Antibody substitutions against a Pseudomonas FtsK gamma domain-containing protein

The target, an FtsK gamma domain-containing protein from Pseudomonas: MNPESVTHWMPRPADPAKQDPVDPLYREAVAAVVQTQRASVAFLQRFLGIGYNRAARIIEAMERDRIVSGMNRDGARAVLMLEVPHA

The starting antibody Fv: VH: EVQLVESGPALVKPTQTLTLTCSFSGFSLSTSGIEISWIRQPPGKALEWLALILVSTDLEYITYSSSLKTRLTISKDTSKSQVVLTMTNMDPVDTATYYCARVIELQNSDVTFVDLWGRGTLVTVSS VL: QPVLTQPPSASGTPGQRVTISCSGSSSNFGDLYISWYQQVPGTAPKLLIYGNNKRPSGVPDRFSGSKSATSASLAISGLQSEDEADYYCAAVENYPRFPVVFGGGTKLTVL

Backbone model:
Amino acid sequence: MNPESVTHWMPRPADPAKQDPVDPLYREAVAAVVQTQRASVAFLQRFLGIGYNRAARIIEAMERDRIVSGMNRDGARAVLMLEVPHA
Amino acid sequence: EVQLVESGPALVKPTQTLTLTCSFSGFSLSTSGIEISWIRQPPGKALEWLALILVSTDLEYITYSSSLKTRLTISKDTSKSQVVLTMTNMDPVDTATYYCARVIELQNSDVTFVDLWGRGTLVTVSS
Amino acid sequence: QPVLTQPPSASGTPGQRVTISCSGSSSNFGDLYISWYQQVPGTAPKLLIYGNNKRPSGVPDRFSGSKSATSASLAISGLQSEDEADYYCAAVENYPRFPVVFGGGTKLTVL
Repeated sequence: MNPESVTHWMPRPADPAKQDPVDPLYREAVAAVVQTQRASVAFLQRFLGIGYNRAARIIEAMERDRIVSGMNRDGARAVLMLEVPHA
Repeated sequence: EVQLVESGPALVKPTQTLTLTCSFSGFSLSTSGIEISWIRQPPGKALEWLALILVSTDLEYITYSSSLKTRLTISKDTSKSQVVLTMTNMDPVDTATYYCARVIELQNSDVTFVDLWGRGTLVTVSS
Repeated sequence: QPVLTQPPSASGTPGQRVTISCSGSSSNFGDLYISWYQQVPGTAPKLLIYGNNKRPSGVPDRFSGSKSATSASLAISGLQSEDEADYYCAAVENYPRFPVVFGGGTKLTVL
């Protein structure tokens, strides 16, 4: 995993003065989601070793950043980014 | 034609190291993250999970049964479509059918399950 | 840690409906997704139910699953002699580490 190759294309907050701090695991989570094409809270919990609420907040941030879609009726999300750009 | 095929010795002696290979075919590694698991079943007894490894990407993700963690090593060779399990210090109580199995996630949801099993290979540990 | 408990045996006569239970001892059971496997003696397990109540292609609709906060059930309606097998429930635990957990199995006898 190469988190630094991911970070140069990550969305920036629209208004830094009003943004909550980005979760320290966010970039690693994005890399994992994009590389596996798995956009589930369960996967992030297992891969990152974190609790449900933290994983849910991370994937909701990905939805805001348009890395994943909103949930459909079955609770599933599409991964909207096909590949992680390399540095 | 999706297949999982276990190979390895049918008989090992106590204290020897068991090496099992799972050869998988018929599914693309570029699809949603696929994991391969090893599961065993002693004769007449219940299924027991051993280890799990992510195989669909270059990411490293491995988990082991906590009770057997010190005896197990799992690895992958995605170029050969193989997963290898090594179990050290075999004992007669480890006599079991060993299965290779695929674990998948339903459509990027939280639903994760074993969807496909190999036929299994019986490993007998002599006395 | 998490334990999935099944009765060791169940029985029924052809044409009847039989249920097999699977209960969890942990408070997180309600968050689990339960799958069910049929194992005919001498063969590998076969998937019957995933996601608590979903049936894969090729599994007859007389097999059904349900789940509550504390237990799951596999129901077999119109019982047939070929349904005589061992049945296992299973789950993949999400946090903090994720083993695949199996129930102890239920031997179903068709009388």

Numbering is sequential along each chain. Antibody residues carry VH or VL, and unmarked residues belong to the target. Every structure and binding change here comes from a computational model, and none is measured.

The site centers on two helical stretches, A31 to T36 and A42 to F47, and the loop between them, with N72 to A78 and L82 alongside. Initially, VH E35 forms salt bridges with R38 and R46, VH E105 pairs with R38, and VH L59 and VH Y61 lie against F47. Each design builds on the parent sequence, the best so far.

1. The predicted verdict on VH T57P + VH Q107N + VL N94V is essentially unchanged binding. VL V94 rests on A42 and Q45 as asparagine did, and VH N107 remains peripheral. VH P57 gives up contact with T36 and VL Y95 leaves G49 to G51, while VH L54 reaches F47. These changes may offset one another. The parent sequence stays.

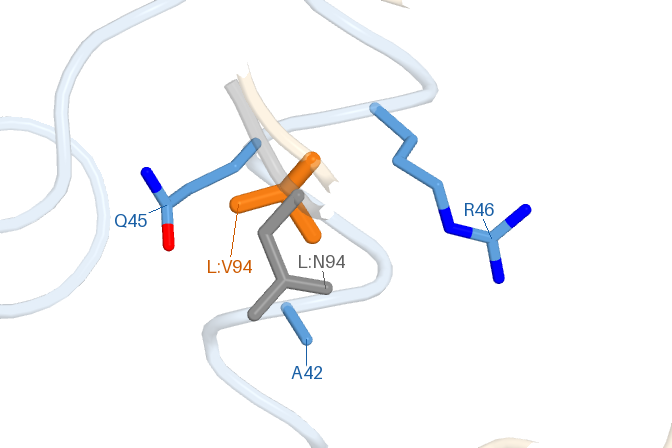
VL N94V beside A42, Q45 and R46, with the old side chain gray, the new one orange and target residues blue. Here and below, any dashes link polar atoms that lie close in one sampled model; the text counts only contacts that most of the models share.

2. For VH T31I + VH Y61S + VL Y95P, modelled binding falls below the parent sequence, and no reliable pose emerges. The lost tyrosines covered R46 and F47 (VH Y61) and G49 to G51 (VL Y95), whereas VH T31 only grazed T36. Removing aromatic surface could be costly, but no single substitution can be blamed.

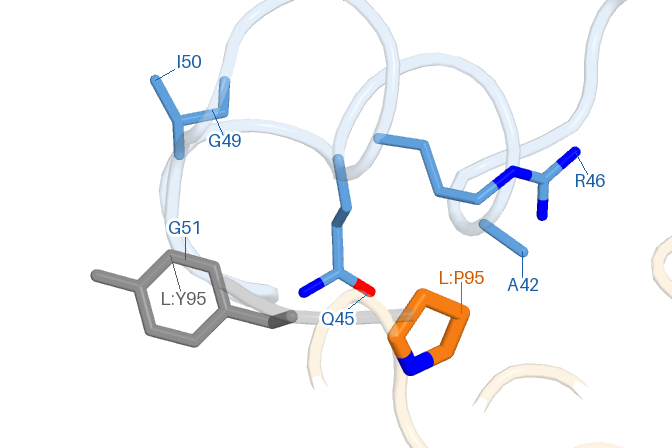
VL Y95P with A42, Q45, R46, G49, I50 and G51.

3. VH V55L is predicted to bind more tightly than the parent sequence. Neither side chain keeps contact with the target, so the effect is presumably indirect, perhaps through the shape of CDR-H2. Elsewhere, VL N94 gains a hydrogen bond to R46 and VH T57 leaves T36. This becomes the parent sequence.

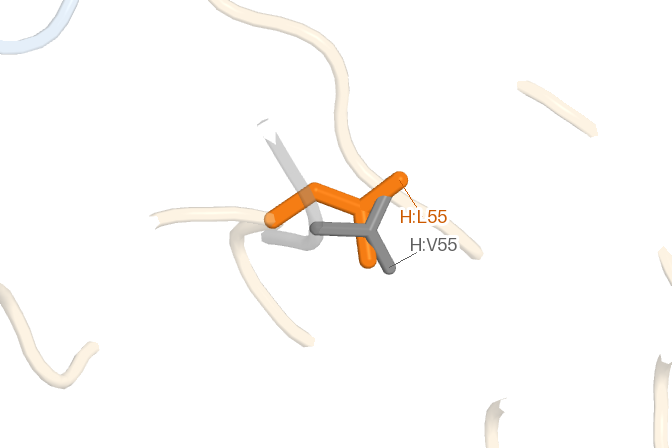
VH V55L, with no target residue near enough to draw.

4. The verdict on VH G33I + VH E105A + VH S109G is a large predicted loss, without a dependable pose. VH G33 made backbone hydrogen bonds with T36 and R38, where a branched side chain may not fit. Alanine cannot reproduce the salt bridge from VH E105 to R38 or its hydrogen bond to S40. VH S109 made only glancing contact. The first two are plausible culprits, though neither is isolated.

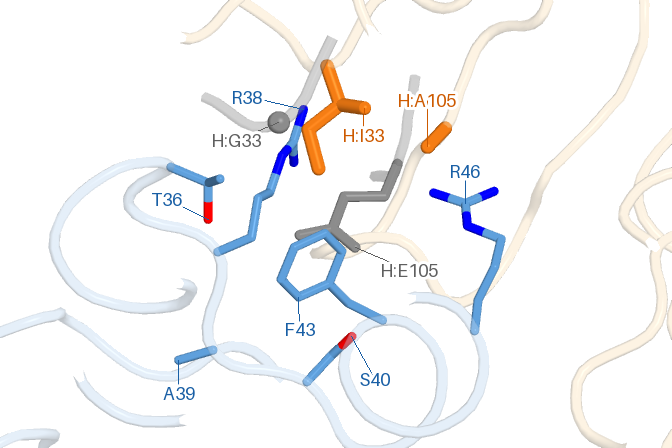
VH E105A and VH G33I among T36, R38, A39, S40, F43 and R46.

5. With VH S56N, computed binding drops relative to the parent sequence. Serine had no stable target contact, and the variant cannot be placed with confidence, so contacts leave the loss unexplained.

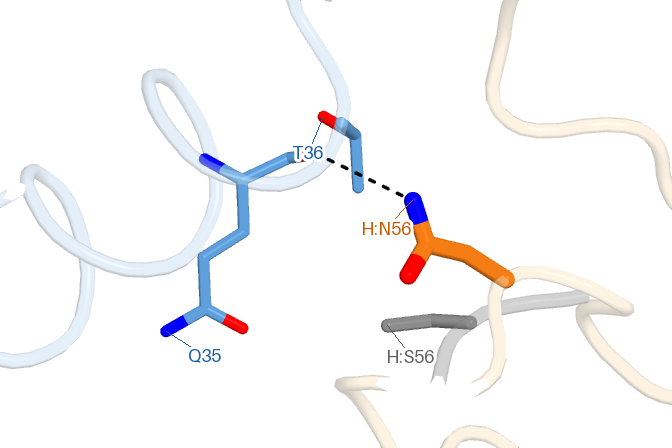
VH S56N near Q35 and T36.

6. VH D58N is expected to bind on par with the parent sequence. Both residues just brush Q35, suggesting that the negative charge contributes little. VL N94 loses a backbone hydrogen bond with R46, and the substitution is set aside.

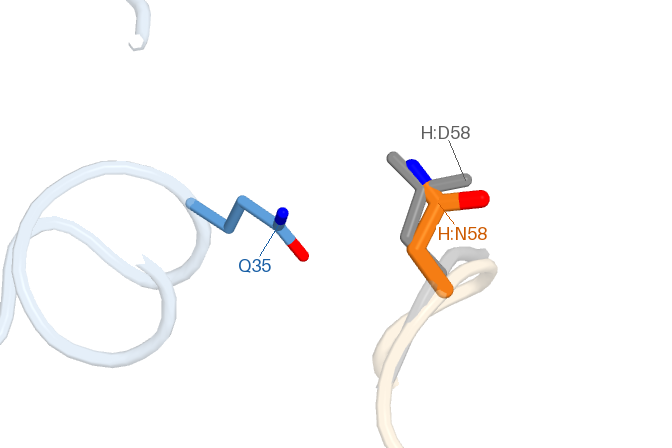
VH D58N beside Q35.

7. The verdict on VH D58N + VL N94V + VL Y95T is greatly improved predicted binding. VH N58 still grazes Q35, but the pose shifts and both VL positions let go of the target: 94 leaves A42, Q45 and R46, and 95 leaves G49 to G51. VL E93 now forms a salt bridge with R38. VH D110 trades hydrogen bonds to the V41 and A42 backbone for packing on S40 and A76, and VH N108 releases the R77 backbone. Since VH D58N alone was neutral, the VL pair probably permits this new fit. All three enter the parent sequence.

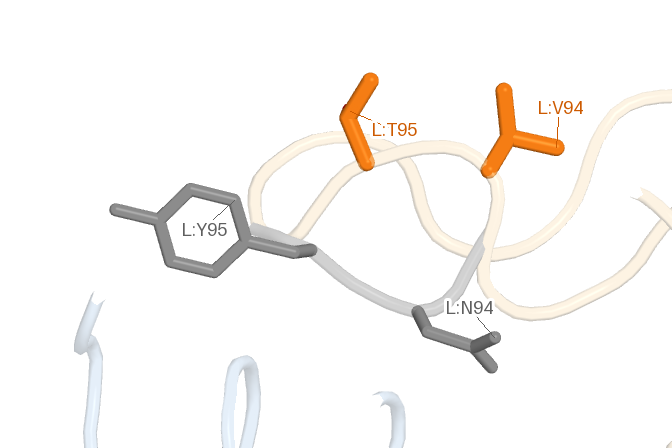
VL N94V and VL Y95T, with the old binder overlaid on the new pose and no target residue within drawing range.

8. For VH S56H + VH S109T + VL P99A, the model predicts weaker binding than the parent sequence. VH H56 hydrogen-bonds to the Q35 backbone and VH T109 presses on A76, while VL A99 loses proline's faint contact with R46. The pose moves, restoring the earlier backbone bonds of VH N108 and VH D110 and pulling VH L54 off T36 and VH L59 off A32. The local gains apparently fail to repay that rearrangement.

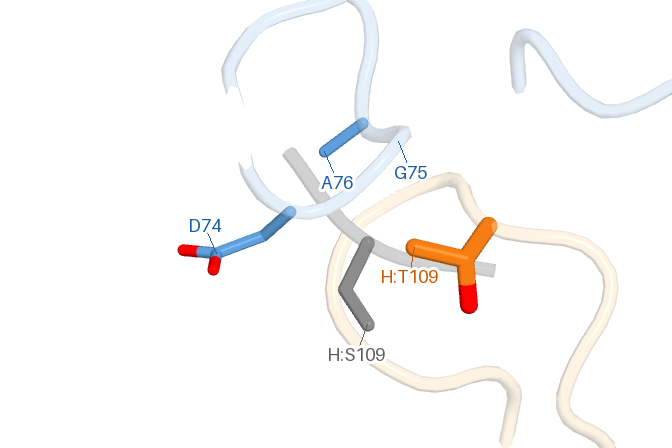
VH S109T next to D74, G75 and A76.

9. VL T95Y is expected to bind far more weakly than the parent sequence, which is kept. Neither residue holds the target, yet the pose shifts: VL E93 loses its salt bridge with R38, and VH D110 leaves S40 and A76. This reversion isolates position 95 as important here, perhaps because the smaller threonine allows a pose that tyrosine disfavors.

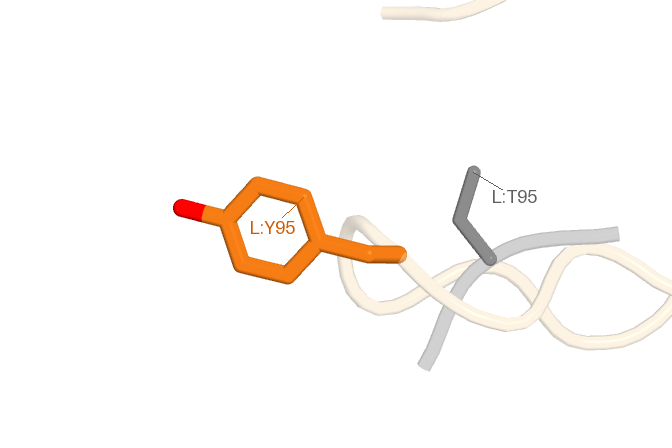
VL T95Y, with no target residue close enough to show.

10. The verdict on VH T112D is sharply reduced predicted binding. Threonine only skimmed R38, whereas aspartate forms salt bridges with R38 and R46. However, VL E93 loses R38, and VH D110 returns from S40 and A76 to V41 and A42. These arginines already have acidic partners, so another carboxylate may compete with or repel those partners.

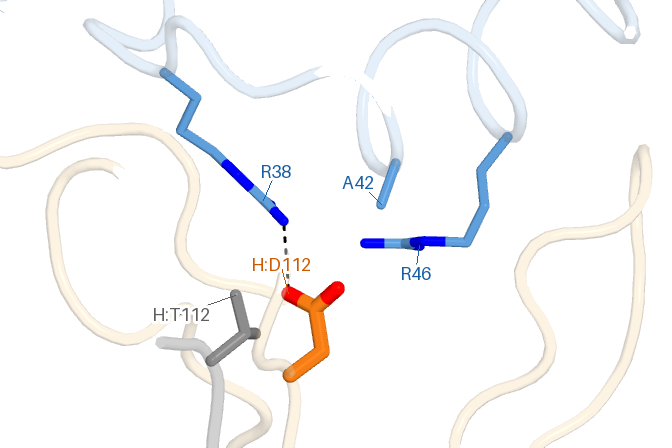
VH T112D with R38, A42 and R46.

11. With VH T31N, modelled binding improves on the parent sequence. Threonine lightly touched Q35, T36 and Q37. Asparagine's amide reaches the L82 backbone, and neighboring VH S32 gains a backbone hydrogen bond with Q35. These bonds plausibly secure CDR-H1 without adding charge. This is the new parent sequence.

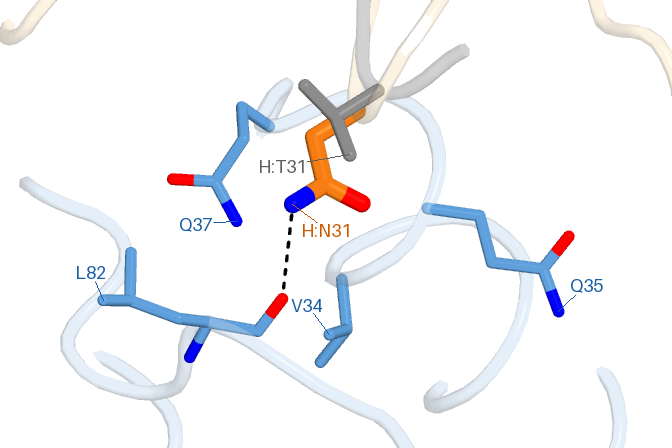
VH T31N among V34, Q35, Q37 and L82.

12. VH S109T is predicted to match the parent sequence in binding and is not adopted. Both side chains graze A76, so the extra methyl seems harmless. This points toward the other substitutions, or their combination, for the loss in design 8.

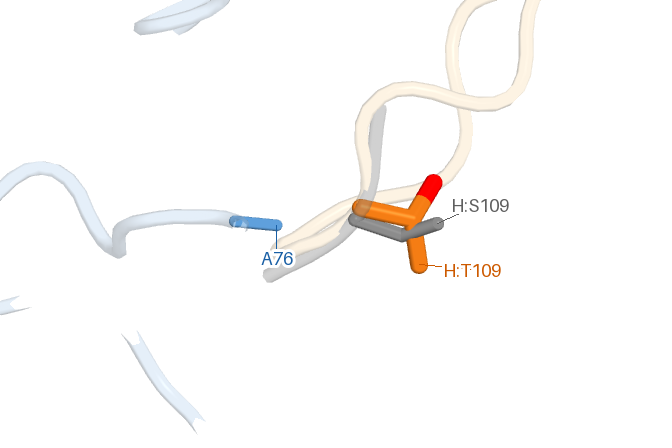
VH S109T beside A76.

13. The verdict on VL T95Y, now alongside VH N31, is much weaker predicted binding. Where threonine had no steady contact, tyrosine brushes I50. The pose shifts again, breaking both new CDR-H1 hydrogen bonds and taking VH D110 off S40. Position 95 thus appears to influence how VH sits as well.

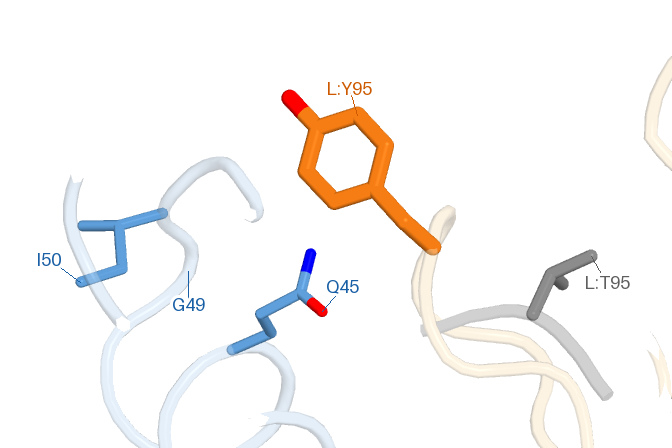
VL T95Y with Q45, G49 and I50.

14. For VH S56N on the current parent sequence, the computed result is a loss of binding. Asparagine turns serine's slight touch on Q35 into a hydrogen bond to its backbone, but VH L54 leaves F47. Every design enlarging this serine has fared worse, suggesting that bulk here disturbs CDR-H2.

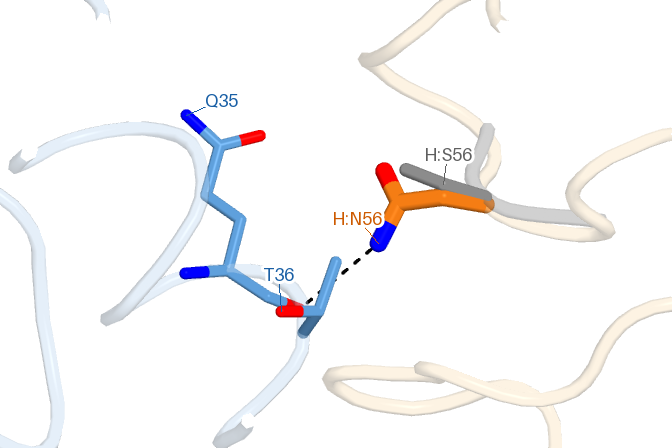
VH S56N alongside Q35 and T36.

15. VH T112D, added to the current parent sequence, is expected to bind far less tightly. Aspartate again replaces a marginal R38 contact with salt bridges to both arginines, while VH L54 loses F47 and VH D110 loses S40 and A76. As in design 10, the added charge seems to unsettle the surrounding fit.

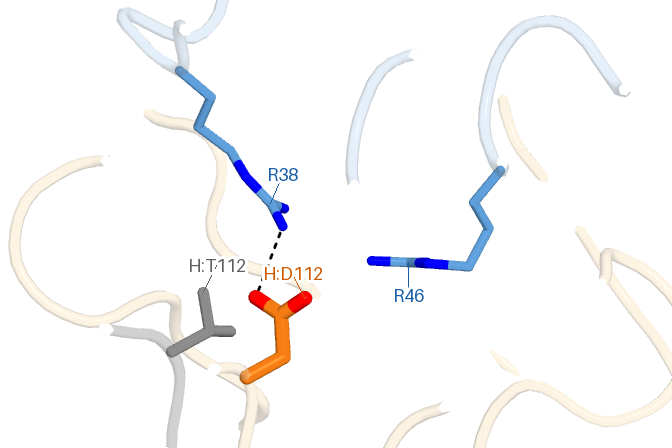
VH T112D with R38 and R46.

16. The verdict on VH Q107N is a steep predicted fall in binding. Glutamine had no lasting contact, and asparagine scarcely reaches A76. Yet VL E93 loses R38, VH L54 loses F47, and VH D110 moves from A76 to V41 and A42. Shortening the side chain may alter CDR-H3. Its presence in the neutral design 1 suggests that the cost depends on context.

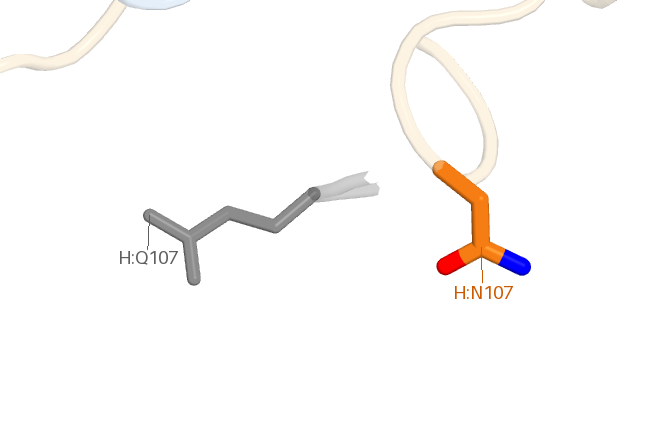
VH Q107N, with no target residue near enough to appear.

17. With VH L54Y, modelled binding falls far below the parent sequence, and no credible pose is found. Leucine nestled against T36 and F47. Tyrosine's rigid ring and hydroxyl are probably too bulky or polar for that space.

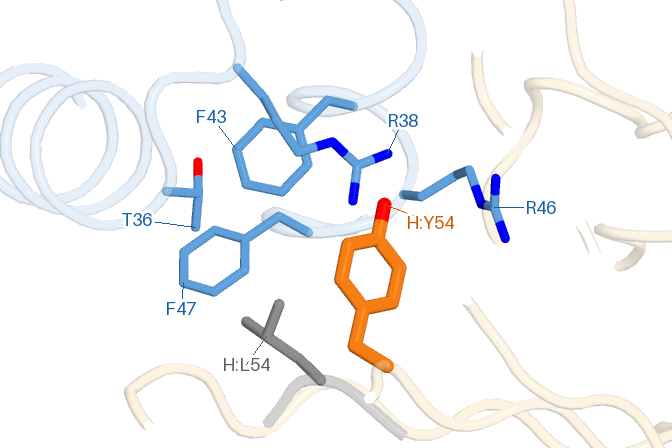
VH L54Y among T36, R38, F43, R46 and F47.

The best overall is design 11, which carries VH T31N + VH V55L + VH D58N + VL N94V + VL Y95T. It has a confidently modelled interface and is predicted to bind far better than the starting antibody.

Its sequence: VH: EVQLVESGPALVKPTQTLTLTCSFSGFSLSNSGIEISWIRQPPGKALEWLALILLSTNLEYITYSSSLKTRLTISKDTSKSQVVLTMTNMDPVDTATYYCARVIELQNSDVTFVDLWGRGTLVTVSS VL: QPVLTQPPSASGTPGQRVTISCSGSSSNFGDLYISWYQQVPGTAPKLLIYGNNKRPSGVPDRFSGSKSATSASLAISGLQSEDEADYYCAAVEVTPRFPVVFGGGTKLTVL

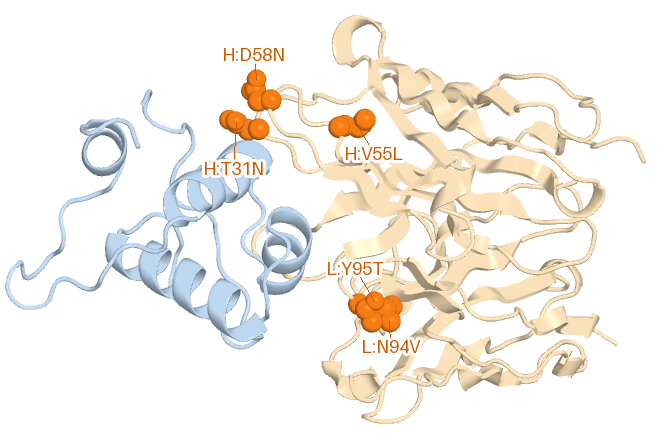
The final complex, with the target pale blue, the binder pale orange and side chains that differ from the start as orange spheres.

Against this target, the predictions favor glutamates at VH 35, VH 105 and VL 93 around R38 and R46. They favor leucines at VH 54 and VH 59 and tyrosine at VH 61 to cover F47 and its surroundings. CDR-H1 does best with asparagine at VH 31 reaching the L82 backbone, while VH S32 and VH G33 pair with the backbone of Q35 and T36. In CDR-H3, the preferred fit puts VH D110 on S40 and A76, and VH N108 against N72 and A78.

Positions with little direct contact matter too: the model prefers VL T95, VH L55, VH S56 and VH Q107. It argues against tyrosine at VL 95 or VH 54, a larger residue at VH 56, and an extra acid at VH 112. An added salt bridge or hydrogen bond appears worthwhile only when the surrounding fit survives.